# Minibinder design against V-type ATP synthase subunit D from Paracoccaceae

Target sequence: MTRAEAVALSEEKRLVEQGYAFLDEKRVILAGEIMARLADWQALQLRLDAAREVARDALGAQIRHLGLETLQLWPAPGPVRGPQLRPVRFLGARLLAAGPERPDTVAPSPQDPHGRALAEAFGALHGVLAEMALLSANLYRLADEYRRTERRAKALENVLIPEIVADLKRIEAQLEANDQEDAIRVRVAARHRA

Starting binder: RRRRRRRRRAREILIRLGVAAREALLDVAARIEDGGANLAAVDDAFDEYAERMLDLLIEYYIELLDDDDDDDDDDDDDDDDDLRRRRRRR

The predicted pose of the binder on its target:
Amino acid sequence: MTRAEAVALSEEKRLVEQGYAFLDEKRVILAGEIMARLADWQALQLRLDAAREVARDALGAQIRHLGLETLQLWPAPGPVRGPQLRPVRFLGARLLAAGPERPDTVAPSPQDPHGRALAEAFGALHGVLAEMALLSANLYRLADEYRRTERRAKALENVLIPEIVADLKRIEAQLEANDQEDAIRVRVAARHRA
Amino acid sequence: RRRRRRRRRAREILIRLGVAAREALLDVAARIEDGGANLAAVDDAFDEYAERMLDLLIEYYIELLDDDDDDDDDDDDDDDDDLRRRRRRR
Repeated sequence: MTRAEAVALSEEKRLVEQGYAFLDEKRVILAGEIMARLADWQALQLRLDAAREVARDALGAQIRHLGLETLQLWPAPGPVRGPQLRPVRFLGARLLAAGPERPDTVAPSPQDPHGRALAEAFGALHGVLAEMALLSANLYRLADEYRRTERRAKALENVLIPEIVADLKRIEAQLEANDQEDAIRVRVAARHRA
Repeated sequence: RRRRRRRRRAREILIRLGVAAREALLDVAARIEDGGANLAAVDDAFDEYAERMLDLLIEYYIELLDDDDDDDDDDDDDDDDDLRRRRRRR
């Protein structure tokens, strides 16, 4: 065991402790972001309730106007097509962000005012649902990164740092014993020989 | 190859979404016409519609995220078939 090995291990301990502090700060920031997005979810639920009411009223009016049979001939509504989505990173988590707005392909619009109101109401409903789905997917990714960060922090705290501390103790004890033995040899050599 | 399979799955989810949306819309419309005085049944039908659409949209967005993550997985994919092949080499 050499003094250089003790210095190198002490430097490793410092670096590992810095890594632990970074992971701890990252965990706090991720938790804050998760909480902020959960608040956004609550606001989206209110918008969903409002969009559902508009869609229910528009559907009822269409049924009264043209009957259910006419509605059954309409094509299925597609998902709402909002802005392009682009991947972004947040503290290691891969998320989706809204990109530049792009208009959807032009869908046939009913000439009838009740049909137009129905199409607009269900378009708005699907828009809210798409926003909620995006938020949920991002929350899932943030939560996964939070759990990974916590596992890494625990590994440093409970395994790596204690191992380095134990190794340093062993090396320091060995160096102290070596110094003591060397001091005895020097004294013995000085006494017995000239 | 894995990327192409995931794009096919994403497209399949969109097809399922369109079919499910039409089926659920017609179910809600039928409940409105059949039981106009029973607002609870209509509200339940809208809740089922919204939940189904939300689940499919979430599945779609997660598939998009996984597609971007798996661009480099064609040689070292660790699914059950790959795991079994690796164990036989031991």

All structures here are computed, and each effect described is a model's prediction about the interface rather than a measurement.

## The binder's first two helices

Step 1 changes the binder's Arg22 to Glu and Val28 to Leu in the first helix, and Ile62 to Tyr and Leu65 to Ile in the second. The starting design, which is the baseline, has no reliable placement on the target, so these residues have no known partners. This form is predicted to grip about as tightly. It is no better placed, and the baseline stays.

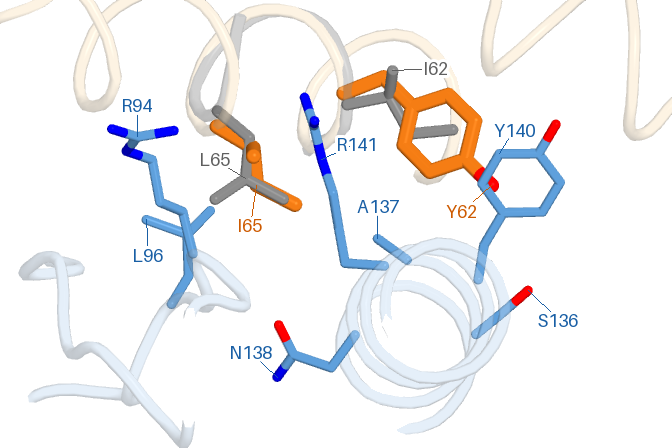
Binder Leu65 to Ile and Ile62 to Tyr near target Arg94, Leu96, Ala137 and Arg141, with old side chains gray, new ones orange and target residues blue. These views use one predicted model apiece and draw its polar contacts as dashes; some don't hold up in repeat predictions, and the text doesn't count them.

Step 2 mutates Phe46 to Asp, Leu57 to Val and Tyr61 to Trp, all in the second helix and without assigned contacts. The predicted interaction suffers, and the mutations are dropped. With neither binder reliably docked, contacts cannot say why.

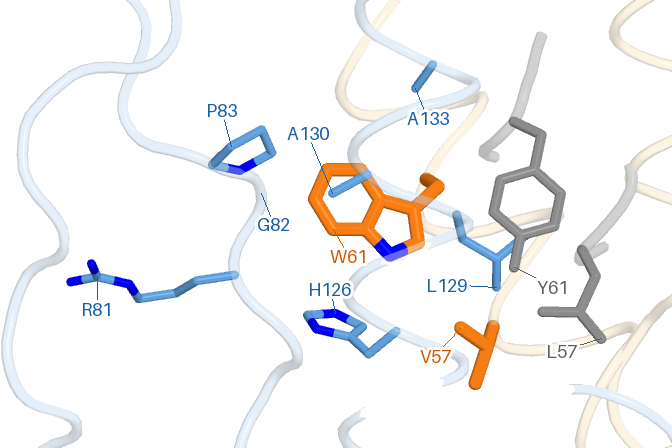
Tyr61 to Trp and Leu57 to Val near target Pro83, Leu129 and Ala133, with the old binder laid onto the new pose.

Step 3 takes Ala29 to Gly, Glu33 to Asp and Leu65 to Gly, again without known partners. Relative to the baseline, the variant is expected to bind about the same. Its placement remains uncertain, and nothing is kept.

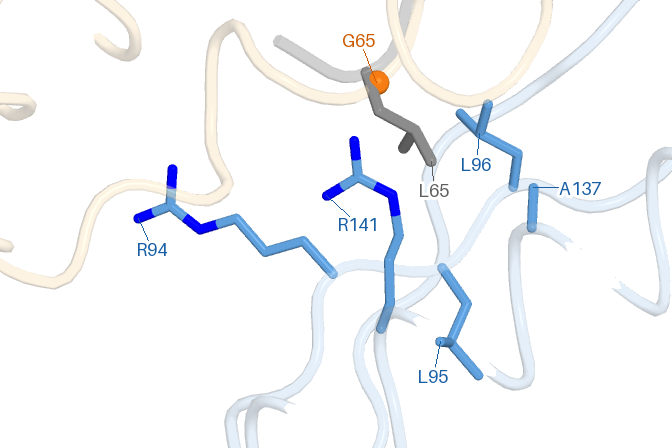
Leu65 to Gly near target Leu95, Leu96 and Arg141.

Step 4 combines Leu14 to Glu, Arg22 to His, Leu64 to Arg and the loop mutation Asp72 to Ala, none with established contacts. This binder is a stronger predicted hit and becomes the baseline. A defined pose appears: Glu14 lies against target Val80 and Arg81, with a backbone-to-backbone hydrogen bond to Val80. His22 rests on target Ala76 and Pro77, Arg64 meets target Leu85, and Ala72 has no lasting partner. Engaging this proline-rich loop and the strand after it may anchor the binder, though no single mutation can be credited.

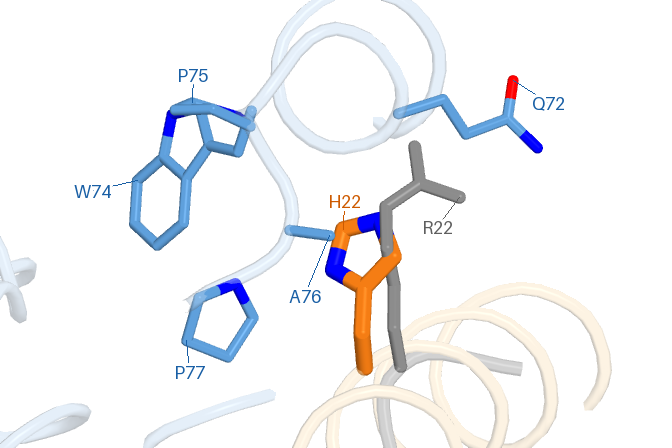
Arg22 to His beside target Trp74, Pro75, Ala76 and Pro77.

## The target's helical face

Step 5 changes Val28 to Met, Ile62 to Tyr and Leu65 to Pro. Val28 sits on target Leu59, Ile62 grazes target Ala137, and Leu65 contacts target Leu95, Leu96, Ala137 and Arg141. Against the baseline, the prediction is worse, and the set is discarded. Met28 shifts to target Phe122, while Tyr62 reaches target Ala137, Tyr140 and Arg141 and hydrogen-bonds to Asp144. Pro65 loses steady contact, and salt bridges from binder Asp66 to target Arg141 and binder Asp69 to target Arg94 disappear. Proline may distort the helix end and displace the acidic loop beyond it.

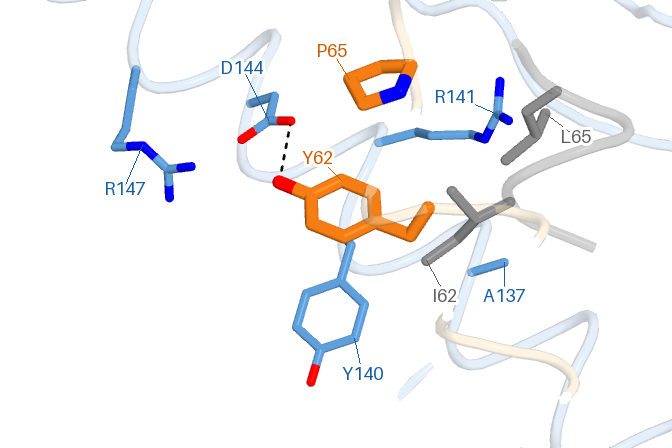
Leu65 to Pro and Ile62 to Tyr near target Ala137, Tyr140, Arg141 and Asp144, with the old binder laid onto the new pose.

Step 6 mutates Ala50 to Glu in the second helix and Arg86 to Tyr in the third. Ala50 only brushes target Leu129, as Arg86 does target Glu12. This form is predicted to grip more tightly, and both mutations are carried forward. Glu50 lies along target Leu48 and Leu129 and forms a salt bridge with Arg52, which binder Asp43 now pairs with too. Tyr86 has no consistent contact here. Glutamate is the likelier contributor, since its stem can cover the leucines while its charge meets the arginine, but it is not tested alone.

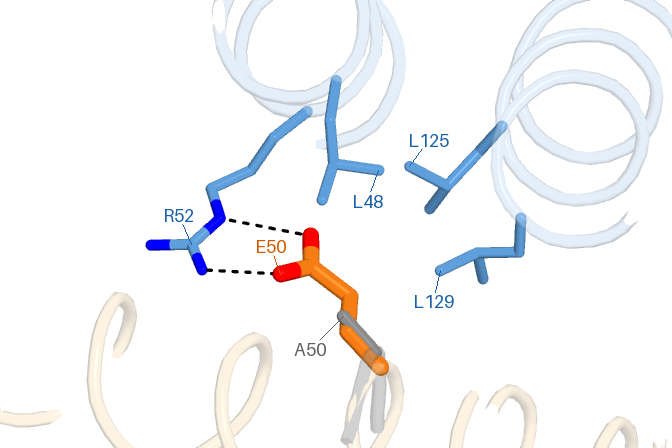
Ala50 to Glu among target Leu48, Arg52, Leu125 and Leu129.

Step 7 takes Ala29 to Met, Leu57 to Ser and Tyr61 to Gln. On the target, Ala29 touches Leu59 and Ile63; Leu57 touches His126, Leu129 and Ala130; and Tyr61 touches Pro83, Leu85, Ala133 and Leu134. The predicted interaction suffers badly, so the baseline stands. The model can no longer place the binder reliably. Smaller polar side chains probably leave this largely nonpolar surface poorly covered, and methionine may crowd a space that fits alanine.

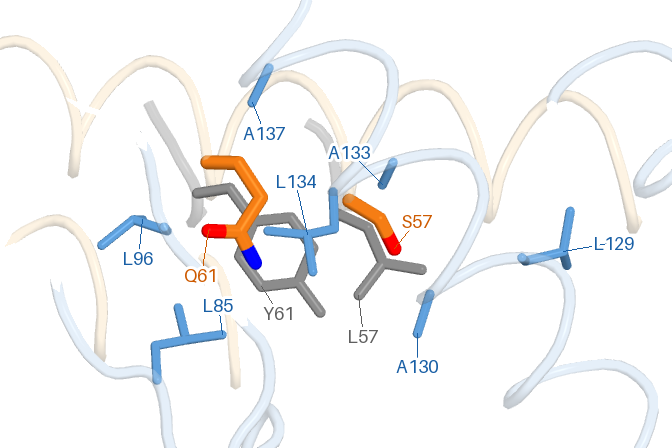
Tyr61 to Gln and Leu57 to Ser near target Leu85, Leu129, Ala133 and Leu134, with the variant laid onto the earlier pose.

Step 8 replaces three aromatic residues: Phe46 to Asp, Tyr49 to Met and Tyr60 to Ala. Phe46 nestles among target Arg52, Ala55, Arg56, Phe122 and Leu125. Tyr49 shares the last two, and Tyr60 covers target Gly82. Relative to the baseline, the variant is expected to bind far worse and is dropped. The defined pose is again lost. Despite the nearby arginines, aspartate seems a poor substitute for a ring in a partly hydrophobic pocket. It also appears in step 2, though always alongside other mutations.

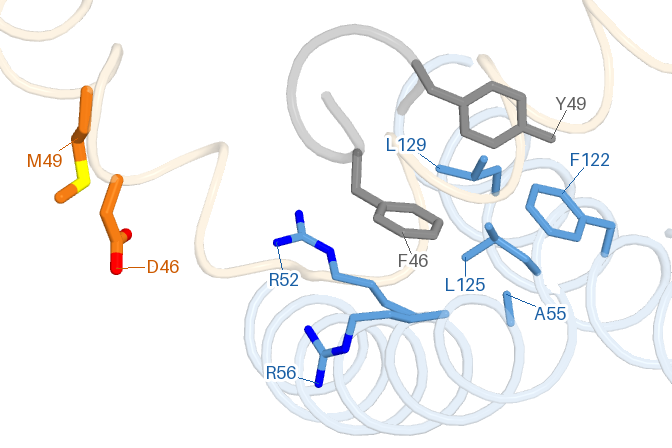
Phe46 to Asp and Tyr49 to Met near target Arg52, Arg56, Phe122 and Leu125, with the variant laid onto the earlier pose.

## The second helix's end and the acidic tail

Step 9 makes one mutation, Leu65 to Gly, where leucine contacts target Leu95, Leu96 and Arg141. This binder is a stronger predicted hit and is the new baseline. Gly65 only skims target Leu85, Leu96 and Arg141. Binder Tyr60 gains a hydrogen bond to the backbone of target Gly82, while binder Asp69 loses a salt bridge to target Arg141. Glycine's flexibility may let the helix end settle in a way that proline's rigid ring cannot. The same mutation brings no gain in step 3, among other changes in an undocked binder, so its value seems to depend on context.

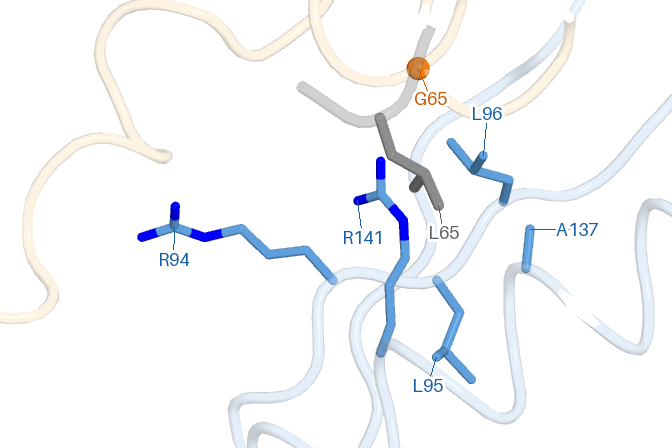
Leu65 to Gly beside target Arg94, Leu95, Leu96 and Arg141.

Step 10 changes Asp82 to Glu, at a third-helix position with no steady partner. Against the baseline, the prediction is equivalent, and the mutation is not kept. Glu82 finds no partner either, as might be expected of a small change that preserves the charge.

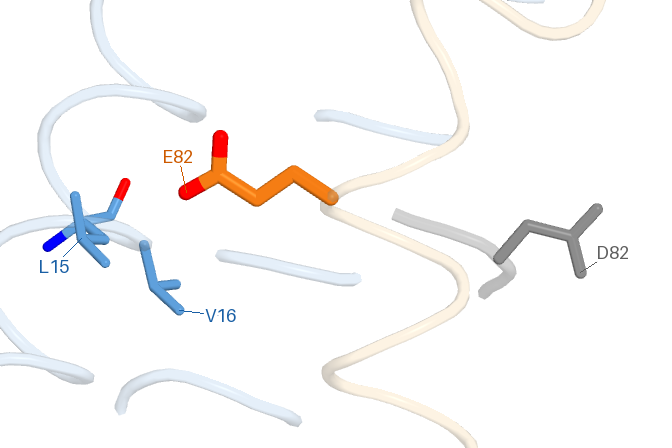
Asp82 to Glu with target Leu15 and Val16, the old binder laid onto the new pose.

Step 11 mutates Asp80 to Ala, removing a charge in faint contact with target Arg148 and Arg152. This form is predicted to grip about as tightly, and the baseline stays. Ala80 makes no lasting contact, which suggests that the aspartate's loose association contributes little.

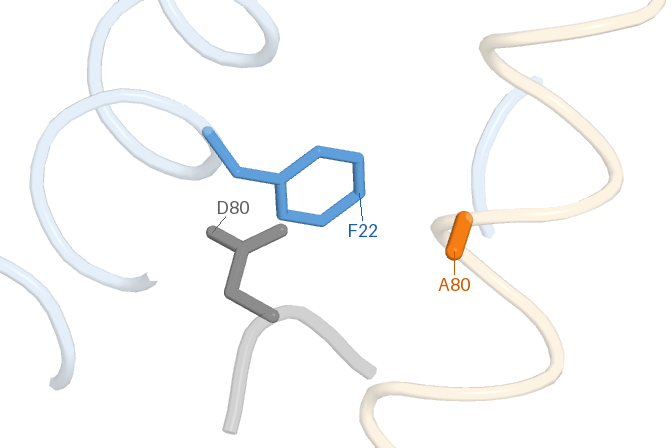
Asp80 to Ala with target Phe22, the old binder laid onto the new pose.

## The central patch and its edges

Step 12 combines Leu25 to Val, Glu33 to Gln, Glu50 to Thr and Asp69 to Tyr. Leu25 contacts target Leu59, Val106 and Phe122, and Glu33 contacts target Leu68. Glu50 bridges to target Arg52 beside Leu48 and Leu129, while Asp69 grazes target Arg94. The predicted interaction suffers greatly, and all are discarded. Val25 retains only Phe122, and Gln33 stays on Leu68. Thr50 still touches both leucines, but its position and binder Asp43 both lose their bridges to Arg52. Tyr69 meets target Pro87, Arg94 and Leu96 and hydrogen-bonds to the backbone of Val88 and Leu95. Those gains at the edge apparently cannot offset the lost central packing and charge pairing.

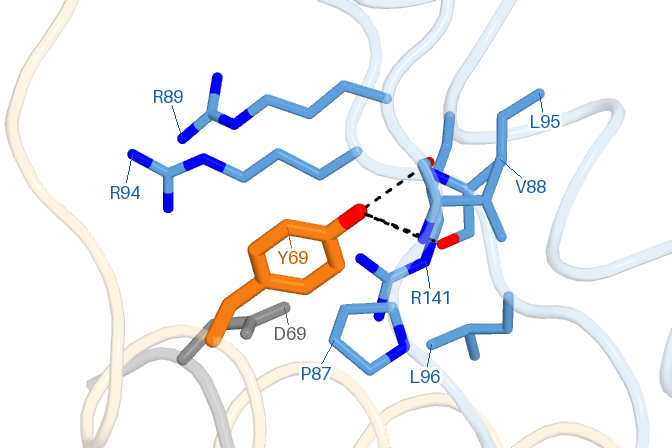
Asp69 to Tyr near target Pro87, Val88, Arg94, Leu95 and Leu96.

Step 13 takes Leu17 to Phe, Ala21 to Trp and Asp79 to Val. Leu17 touches target Val80, Ala21 touches target Thr105, and Asp79 forms a salt bridge with target Arg152. Relative to the baseline, the variant is expected to bind about the same and is not adopted. Phe17 keeps Val80, and Trp21 spreads over target Pro77, Val106, Pro108 and Phe122. Val79 touches target Arg152 and Ala155 but cannot form a salt bridge. The first helix gains further loop contacts, while binder Tyr61 leaves target Ala130. Gains and losses may simply cancel.

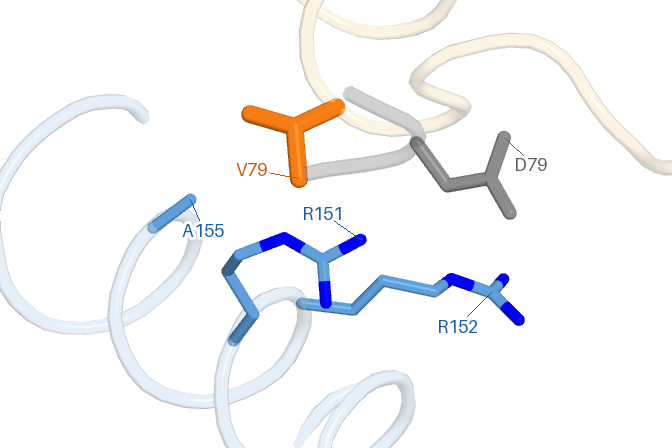
Asp79 to Val near target Arg151, Arg152 and Ala155, with the old binder laid onto the new pose.

Step 14 changes Val28 to Ile, Met53 to Thr and Asp82 to Glu. Val28 rests on target Leu59, Met53 lightly touches target His126 and Leu129, and Asp82 has no regular partner. This binder is a stronger predicted hit, and all three are carried forward. Ile28 spans target Leu59 and Phe122, Thr53 sits against Leu129, and Glu82 reaches target Leu91. Binder Ala21 gains target Val106, while binder Tyr61 leaves target Pro83. Since Glu82 alone makes little difference in step 10, a closer fit at 28 or 53 is the likelier cause.

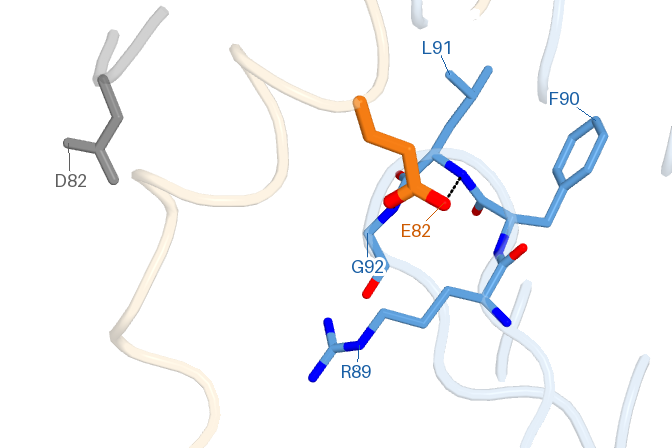
Asp82 to Glu beside target Arg89, Phe90, Leu91 and Gly92, with the old binder laid onto the new pose.

Step 15 mutates Ile62 to Thr, where isoleucine just reaches target Ala137 and Arg141. Against the baseline, the prediction is equivalent, so isoleucine stays. Thr62 has no steady contact, suggesting that this position carries little of the interface.

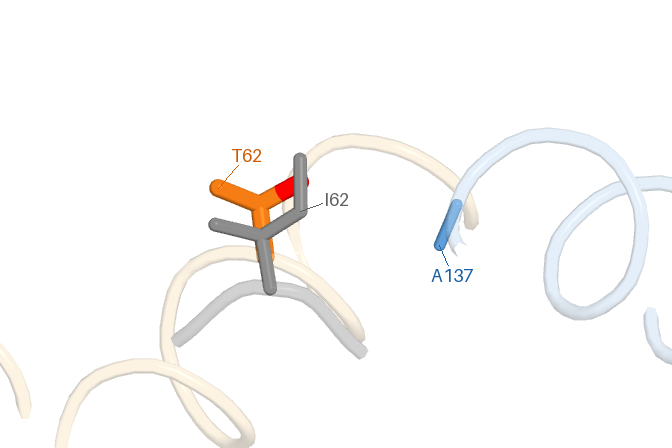
Ile62 to Thr near target Ala137.

Step 16 combines Glu14 to Val, Leu25 to Phe, Tyr60 to His and Leu83 to Phe. Glu14 lies along target Pro79, Val80 and Arg81, and Leu25 contacts target Leu59, Leu118 and Phe122. Tyr60 hydrogen-bonds to target Gly82, and Leu83 touches target Phe22 and Leu91. This form is predicted to grip far less tightly and is dropped. Val14 loses Arg81 and the backbone bond to Val80, Phe25 trades Phe122 for target Trp74, and His60 and Phe83 lose steady contact. Binder Tyr49 gains target Leu129, but binder Ile15, Leu17 and Ala21 lose their loop contacts. The first helix probably loosens from the target's loops, though the cause cannot be pinned on one mutation.

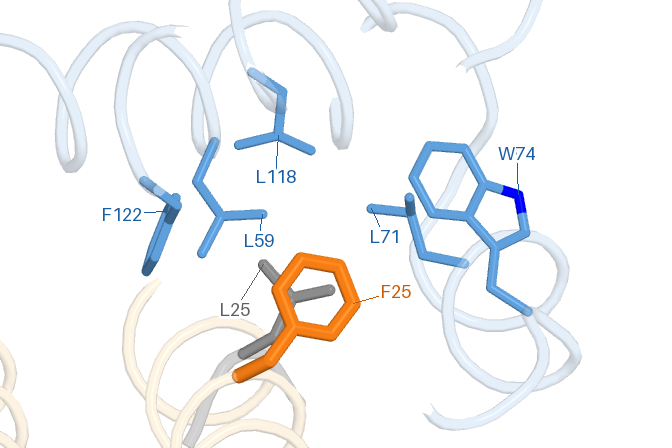
Leu25 to Phe among target Leu59, Leu71, Trp74, Leu118 and Phe122.

## What this target wants

The best design, from step 14, holds the mutations of steps 4, 6, 9 and 14. It is predicted to bind far better than the start, with a confidently modelled interface.

Final binder: RRRRRRRRRAREIEIRLGVAAHEALLDIAARIEDGGANLAAVDDAFDEYEERTLDLLIEYYIERGDDDDDDADDDDDDDDDELRRYRRRR

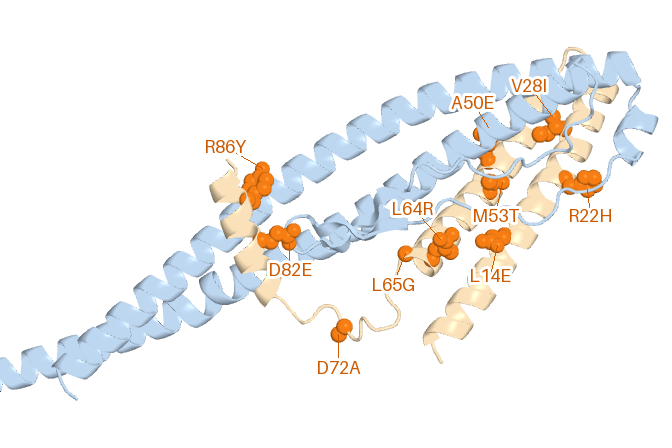
The final complex, with the target pale blue, the binder pale orange and side chains that differ from the start as orange spheres.

The predictions favor a hydrophobic center, although most of the evidence comes from grouped mutations. Binder Leu25, Ile28, Ala29 and Ile32 supply aliphatic cover around target Leu59. Binder Phe46 puts a ring beside target Phe122 and Leu125, and binder Leu57 and Tyr61 cover the stretch from target His126 to Leu134.

Around that center, they favor acids at binder positions 43, 47 and 50, facing target Arg52. They also favor holding the target's proline-rich loop and adjoining strand through binder Glu14, His22, Tyr60 and Arg64. Glycine at binder position 65 is the only gain shown by a lone mutation, while positions 62, 80 and 82 tolerate the single changes tried.

The predictions disfavor sets that put small polar residues at binder positions 46, 57 or 61, resize Leu25, remove the charge at 50 or place proline at 65. Extra contacts at the edge do not appear to repay losses in the center.